Engineer: The target is a bacterial NIPSNAP family protein, or possibly one domain of it.

Target sequence: MVTCYLKYVIDPYKLNEFEEYGKMWIRLVNKLGGTHQGYFLPHEGANNIAYALFTFPSLAAYEEYRVKMALDAECQEAYKFAEETKCILSYERSFMRPIFE

Starting binder sequence: SNFLKELSQEEIEELLRELREFIENLKSPKVREKMMKELDRFIEEQRGNYDYSELMEAAKRIYNIYEKEGKDPEEKRRLISLLARYLKPEPQ

Co-folded model of the target and the binder:
């Protein structure tokens, strides 16, 4: 199993847009073979840092997910939404080994 | 939109050549015929100047034929690997 870990730097004036973006991707990742574990938005602390986690059975499954995502019109619309709103200023993505009970 | 890095005409020609070779080596004659028909239709419609958004629609149709009707996991892995070399979406 492999977990995709994302750290976002977001525009703090666009938290509502980022929340909508996160809701789209929770559904889209689950549709395309991943297991989305949630978006985590600012509450207390830094007002512009958010996280997302989603998991695949293997890196091969993630590669298939990438191809499906590239060919999916709803994924293109979700990306276009982020591009138009400019809610995401930057991101960092890592692949982590998860531990579950 | 920068969701996918747009491909040059030369890169598209290479993708189409690789995709044709992949399809030609498929074990199932029915799947091969269906996928080749879609590839040939796209190439004929474009007349040597390939529109990227129409390429993406054709690639989607070709991929979906194999996903629904293909039965060889190794062929599927090769198709995914081929497409992944050309289709590089931004993270979400």
């Amino acid at each position: 199993m492999v977990t995709c870990y994302l750290k976002y730097v977001i525009d703090p004036y666009k938290l509502n847009e980022f929340e909508e973006y996160g809701k789209m991707w929770i559904r889209l990742v689950n549709k395309l073979g991943g297991t989305h574990q949630g978006y985590f938005l600012p509450h207390e602390g830094a007002n512009n840092i958010a996280y997302a986690l989603f998991t695949f059975p293997s890196l091969a499954a993630y590669e298939e997910y990438r191809v499906k995502m590239a060919l999916d019109a709803e994924c293109q619309e979700a990306y276009k939404f982020a591009e138009e709103t400019k809610c995401i200023l930057s991101y960092e993505r890592s692949f982590m080994r998860p531990i579950f009970e | 939109s920068n969701f996918l890095k747009e491909l040059s005409q030369e890169e598209i020609e290479e993708l189409l050549r690789e995709l044709r070779e992949f399809i030609e080596n498929l074990k199932s004659p029915k799947v091969r015929e269906k996928m080749m028909k879609e590839l040939d239709r796209f190439i004929e419609e474009q007349r040597g100047n390939y529109d990227y958004s129409e390429l993406m629609e054709a690639a989607k149709r070709i991929y979906n034929i194999y996903e629904k009707e293909g039965k060889d996991p190794e062929e599927k892995r090769r198709l995914i690997s081929l497409l992944a070399r050309y289709l590089k979406p931004e993270p979400q």

Analyst: All structures and outcomes here are computed by a structural model, so they are plausible but untested.

Engineer: The first design makes the binder replacements E67Q and I80F. E67 forms a salt bridge with target K68 but lies near like-charged E64, and I80 rests against target E63 and E64. What happens?

Analyst: Predicted affinity decreases sharply, and no reliable bound arrangement emerges. The lost charge, the bulky ring or both could be responsible. The starting binder remains the incumbent.

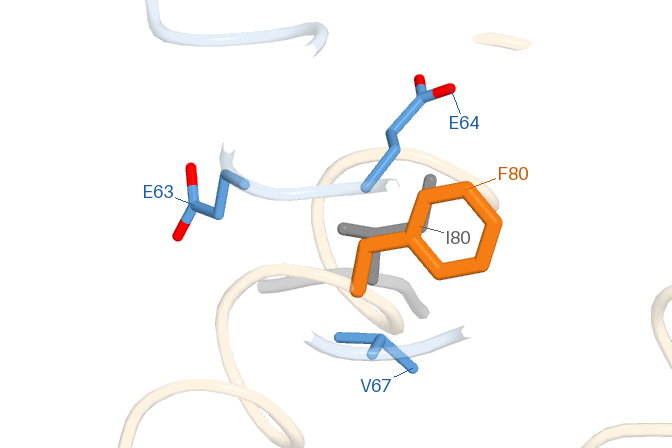
I80F near target E63, E64 and V67, with the old side chain gray, the new one orange and target residues blue. These views use one predicted model apiece and draw its polar contacts as dashes; the discussion ignores those that don't recur across predictions.

Engineer: What about N2D with L4G? N2 has a backbone hydrogen bond to target Y79, and L4 touches target A70.

Analyst: Predicted binding is essentially unchanged, so the incumbent stays. Neither new residue keeps steady contact, suggesting that the original contacts are dispensable.

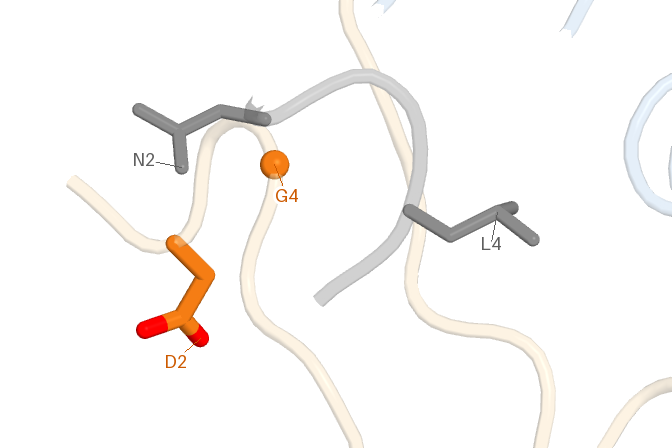
N2D and L4G, with the old binder overlaid on the new pose and no target residue close enough to draw.

Engineer: And L4E with P89E? L4 meets target A70, while P89 lies against target M69 and A70.

Analyst: The pair is predicted to be tolerated, without displacing the incumbent. E4 has no lasting contact. E89 forms salt bridges with target R66 and R93 and a backbone hydrogen bond to Y91, but lost packing, including some by binder F3, may offset them.

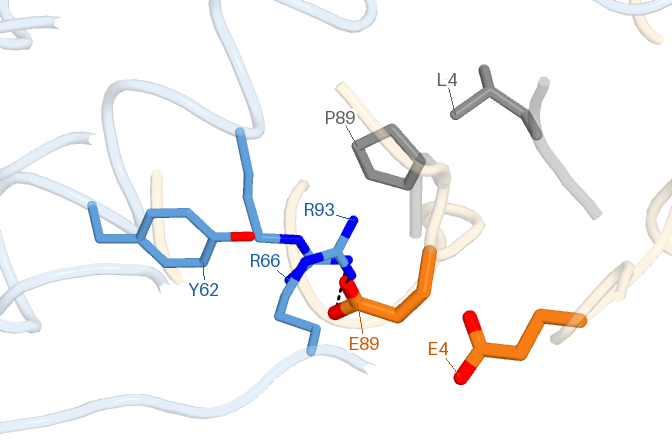
P89E and L4E with target Y62, R66 and R93, the old binder overlaid on the new pose.

Engineer: How does I80Y fare, changing the helical residue against target E63 and E64?

Analyst: It underperforms in silico and is dropped. The tyrosine hydrogen-bonds to target E64 and touches V67, but binder E67 loses its salt bridge to target K68. A large ring may disturb how the helices meet.

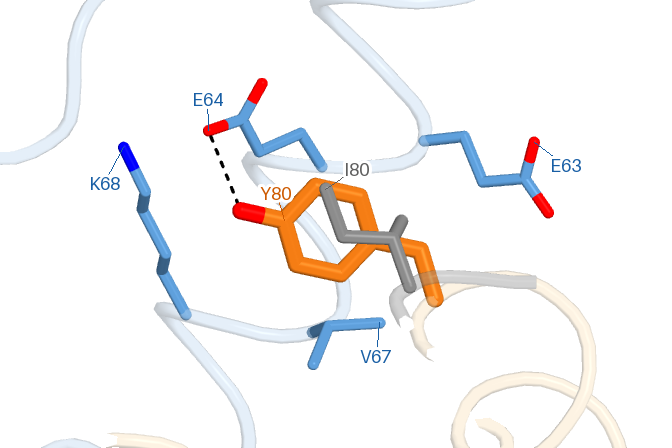
I80Y beside target E63, E64, V67 and K68.

Engineer: Binder A59 only grazes target L71. What does A59Y do?

Analyst: Predicted binding is reduced. The tyrosine gets no better hold on L71, and binder L87 loses contact with that target residue. The ring may shift neighboring packing, so alanine stays.

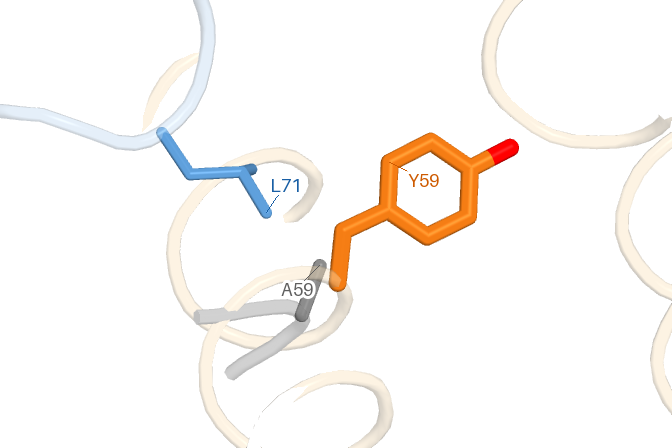
A59Y beside target L71.

Engineer: Suppose I80M puts a flexible chain against target E63 and E64?

Analyst: That is predicted to be damaging and is discarded. Methionine contacts target E64 and V67, while target K68 loses its contacts with binder Y63 and E67. As with tyrosine, a longer side chain seems to fit poorly.

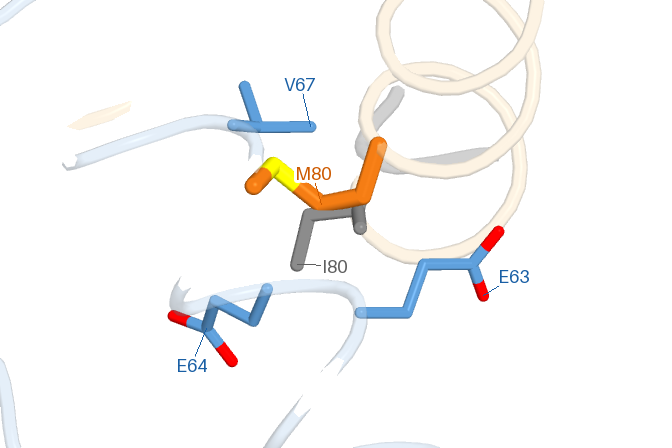
I80M beside target E63, E64 and V67.

Engineer: Next come S1P and A59K. S1 brushes target Y79 and E83, and A59 is at the edge of target L71.

Analyst: Predicted affinity decreases, leaving the incumbent in place. P1 makes no steady contact, and K59 still hardly reaches L71. Binder F3 and L4 lose some packing, but neither replacement can be singled out.

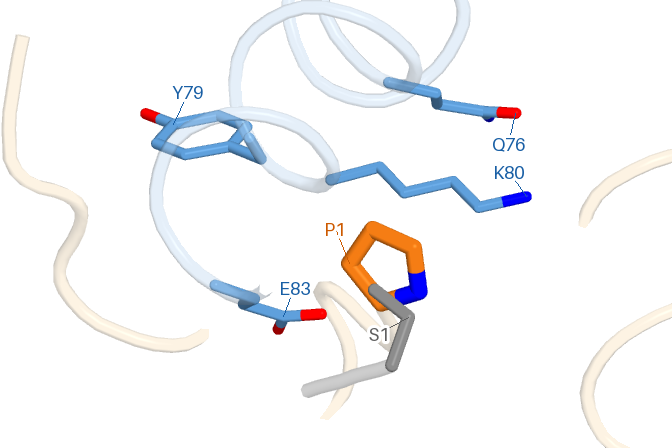
S1P near target Q76, Y79, K80 and E83.

Engineer: Binder F3 nestles among target M69, A70, C75, Q76 and Y79. What comes of F3S?

Analyst: Predicted binding holds about level, and the incumbent stands. Serine merely skims target E83, while binder L87 gains contacts with target R66 and V67. That may compensate, or the ring may contribute less than its contacts suggest.

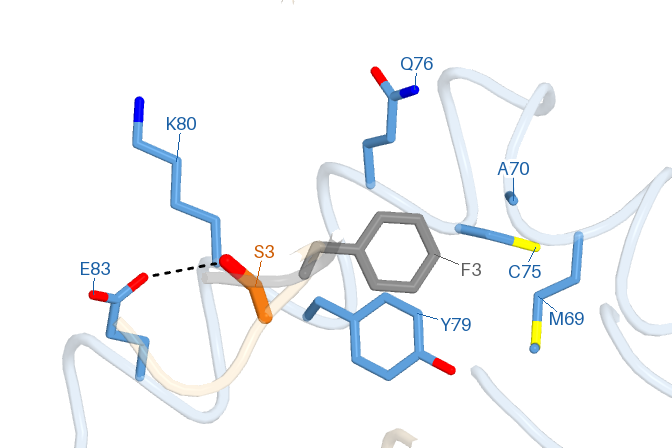
F3S with target M69, A70, C75, Q76, Y79, K80 and E83.

Engineer: What of N2V with L87D? N2 has its backbone bond to target Y79, and L87 covers target A70 and L71.

Analyst: This design underperforms in silico and is set aside. V2 only brushes target E83. D87 gains a salt bridge and backbone hydrogen bond with target R66 but abandons the nonpolar patch. Since N2 changed earlier without apparent cost, losing leucine is the likelier cause, though unproven.

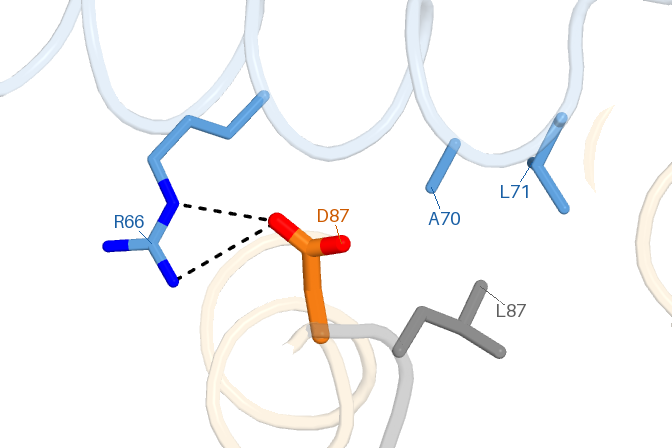
L87D beside target R66, A70 and L71.

Engineer: And S53N, where the binder's serine has no lasting contact with the target?

Analyst: It is predicted to be tolerated, with no gain to carry forward. Asparagine also stays clear of the target, which probably explains it.

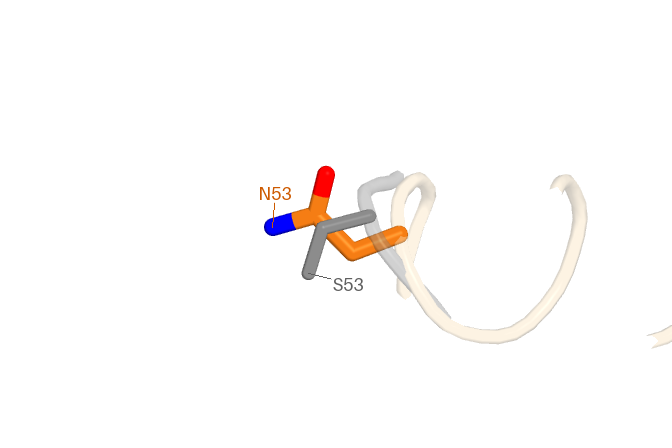
S53N, with no target residue near enough to draw.

Engineer: Consider I80G with K88L. I80 sits against target E63 and E64, and K88 lightly touches target R66.

Analyst: Predicted binding is greatly reduced, with no dependable pose, so both are dropped. Glycine removes packing and tends to destabilize helices, but K88L may share the blame.

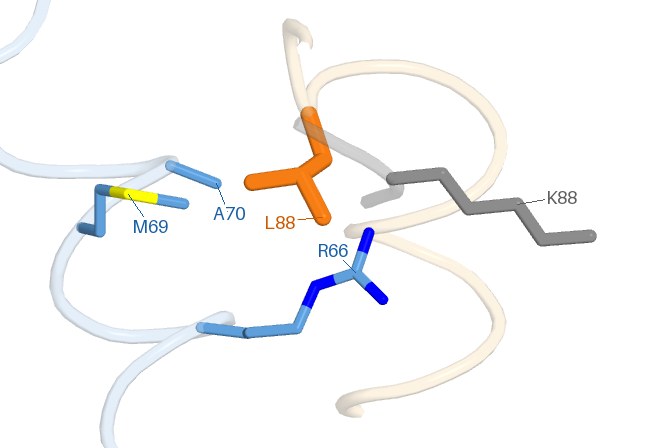
K88L near target R66, M69 and A70.

Engineer: How about M56N and P91V? M56 grazes target A70 and L71, while binder P91 leans on target Y91 and R93.

Analyst: Predicted affinity is about the same, and the incumbent remains. N56 hydrogen-bonds to target Q76, while V91 only skims target L6, Y79 and R93. Gains and losses may cancel.

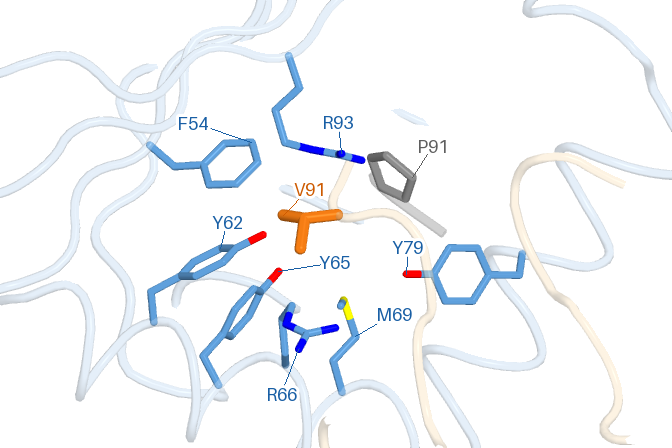
P91V among target F54, Y62, Y65, R66, M69, Y79 and R93.

Engineer: Binder Y63 lies across target K68 and L71. What follows from Y63A?

Analyst: Predicted affinity decreases, so tyrosine stays. Alanine makes no steady contact, and binder F3 shifts toward target I88 and Y91. The ring probably helps seat the binder by covering L71 and the nonpolar stem of K68.

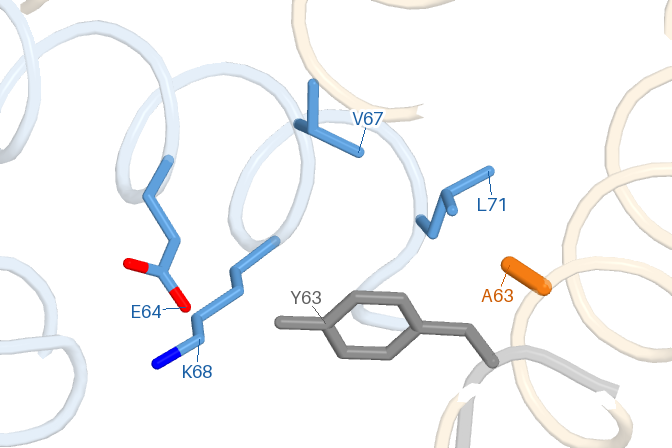
Y63A opposite target E64, V67, K68 and L71.

Engineer: What about F3V with L87Y? F3 contacts target M69, A70, C75, Q76 and Y79, and L87 meets target A70 and L71.

Analyst: The combination is predicted to be severely damaging and yields no trustworthy pose. The incumbent stays. Because F3S was tolerated, suspicion falls on tyrosine crowding position 87, although that replacement is not isolated.

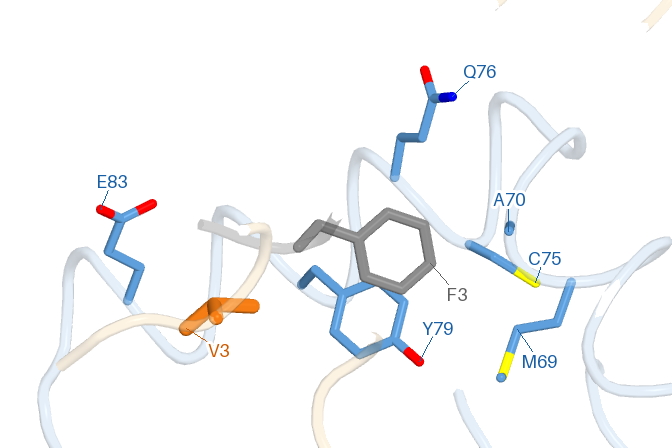
F3V with target M69, A70, C75, Q76, Y79 and E83.

Engineer: And P91D, replacing the binder proline against target Y91 and R93?

Analyst: Predicted affinity increases greatly, making this the new incumbent. Aspartate forms salt bridges with target R66 and R93, hydrogen-bonds to Y62, touches M69 and makes a backbone hydrogen bond to R93. Binder P89 also gains contact with R66. A short acidic side chain probably suits these arginines, whose charge neither proline nor valine can balance.

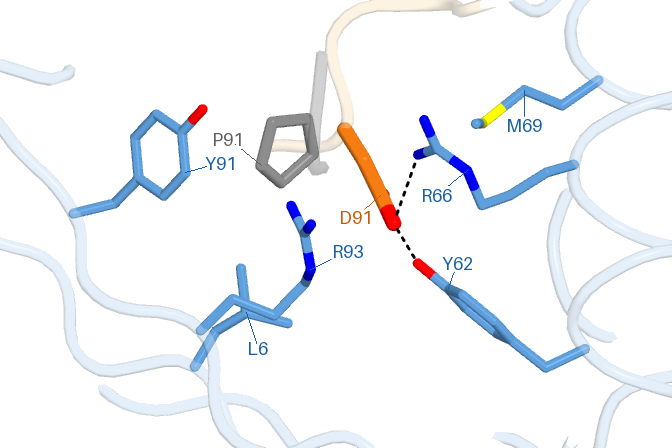
P91D among target L6, Y62, R66, M69, Y91 and R93.

Engineer: On that incumbent, what do A59L and I80V do? A59 grazes target L71, and I80 here contacts target E63, E64 and V67.

Analyst: The design outperforms the incumbent in silico, and both replacements are kept. L59 still makes only glancing contact with L71, while V80 retains E63 and E64 but leaves V67. Valine may fit because it is compact and branched like isoleucine, but the contacts do not explain the gain or show which replacement supplies it.

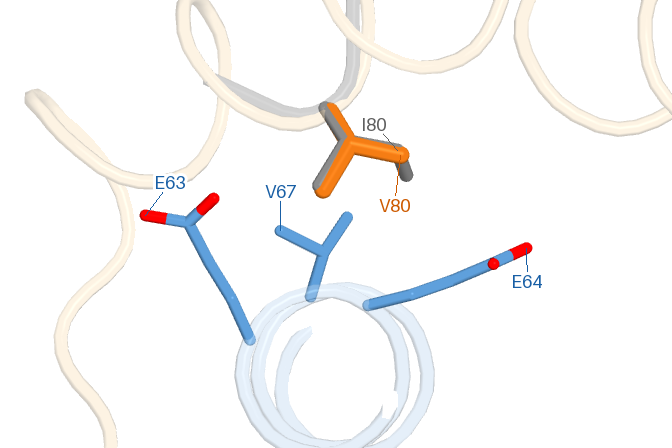
I80V beside target E63, E64 and V67.

Engineer: Which design is best overall?

Analyst: The one carrying A59L, I80V and P91D, whose predicted binding is greatly improved over the start, with a confidently modelled interface.

Final binder sequence: SNFLKELSQEEIEELLRELREFIENLKSPKVREKMMKELDRFIEEQRGNYDYSELMEALKRIYNIYEKEGKDPEEKRRLVSLLARYLKPEDQ

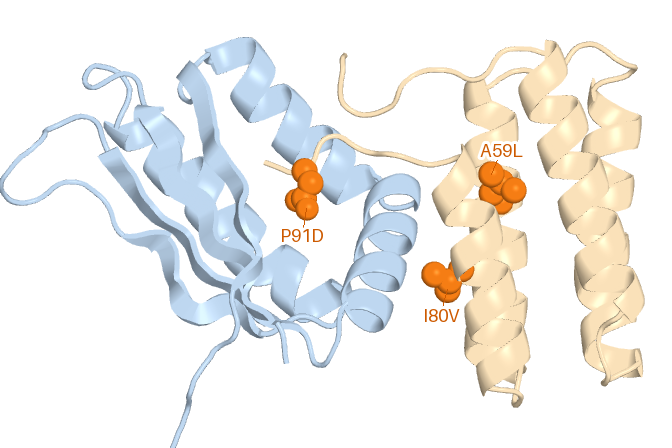
The final complex, with the target pale blue, the binder pale orange and side chains that differ from the start as orange spheres.

Engineer: What does this target want from a binder?

Analyst: The predictions most clearly favor aspartate at binder position 91, facing target Y62, R66 and R93. Acids at 87 or 89 also reach R66, but those designs bring no gain, so placement seems to matter.

Along target residues 63 to 71, they favor an aromatic ring at binder 63, leucine at 87 and compact, branched valine or isoleucine at 80. The best design also keeps salt bridges from binder E67 to target K68 and binder K76 to target E64, though neither is tested alone. Binder positions 2 to 4 and 53 appear more forgiving.

The predictions argue against long or aromatic side chains at 80, alanine at 63 and tyrosine at 59, where leucine is accommodated. Glycine at 80, lysine at 59 and aspartate or tyrosine at 87 also look unfavorable, though each appears only alongside another replacement.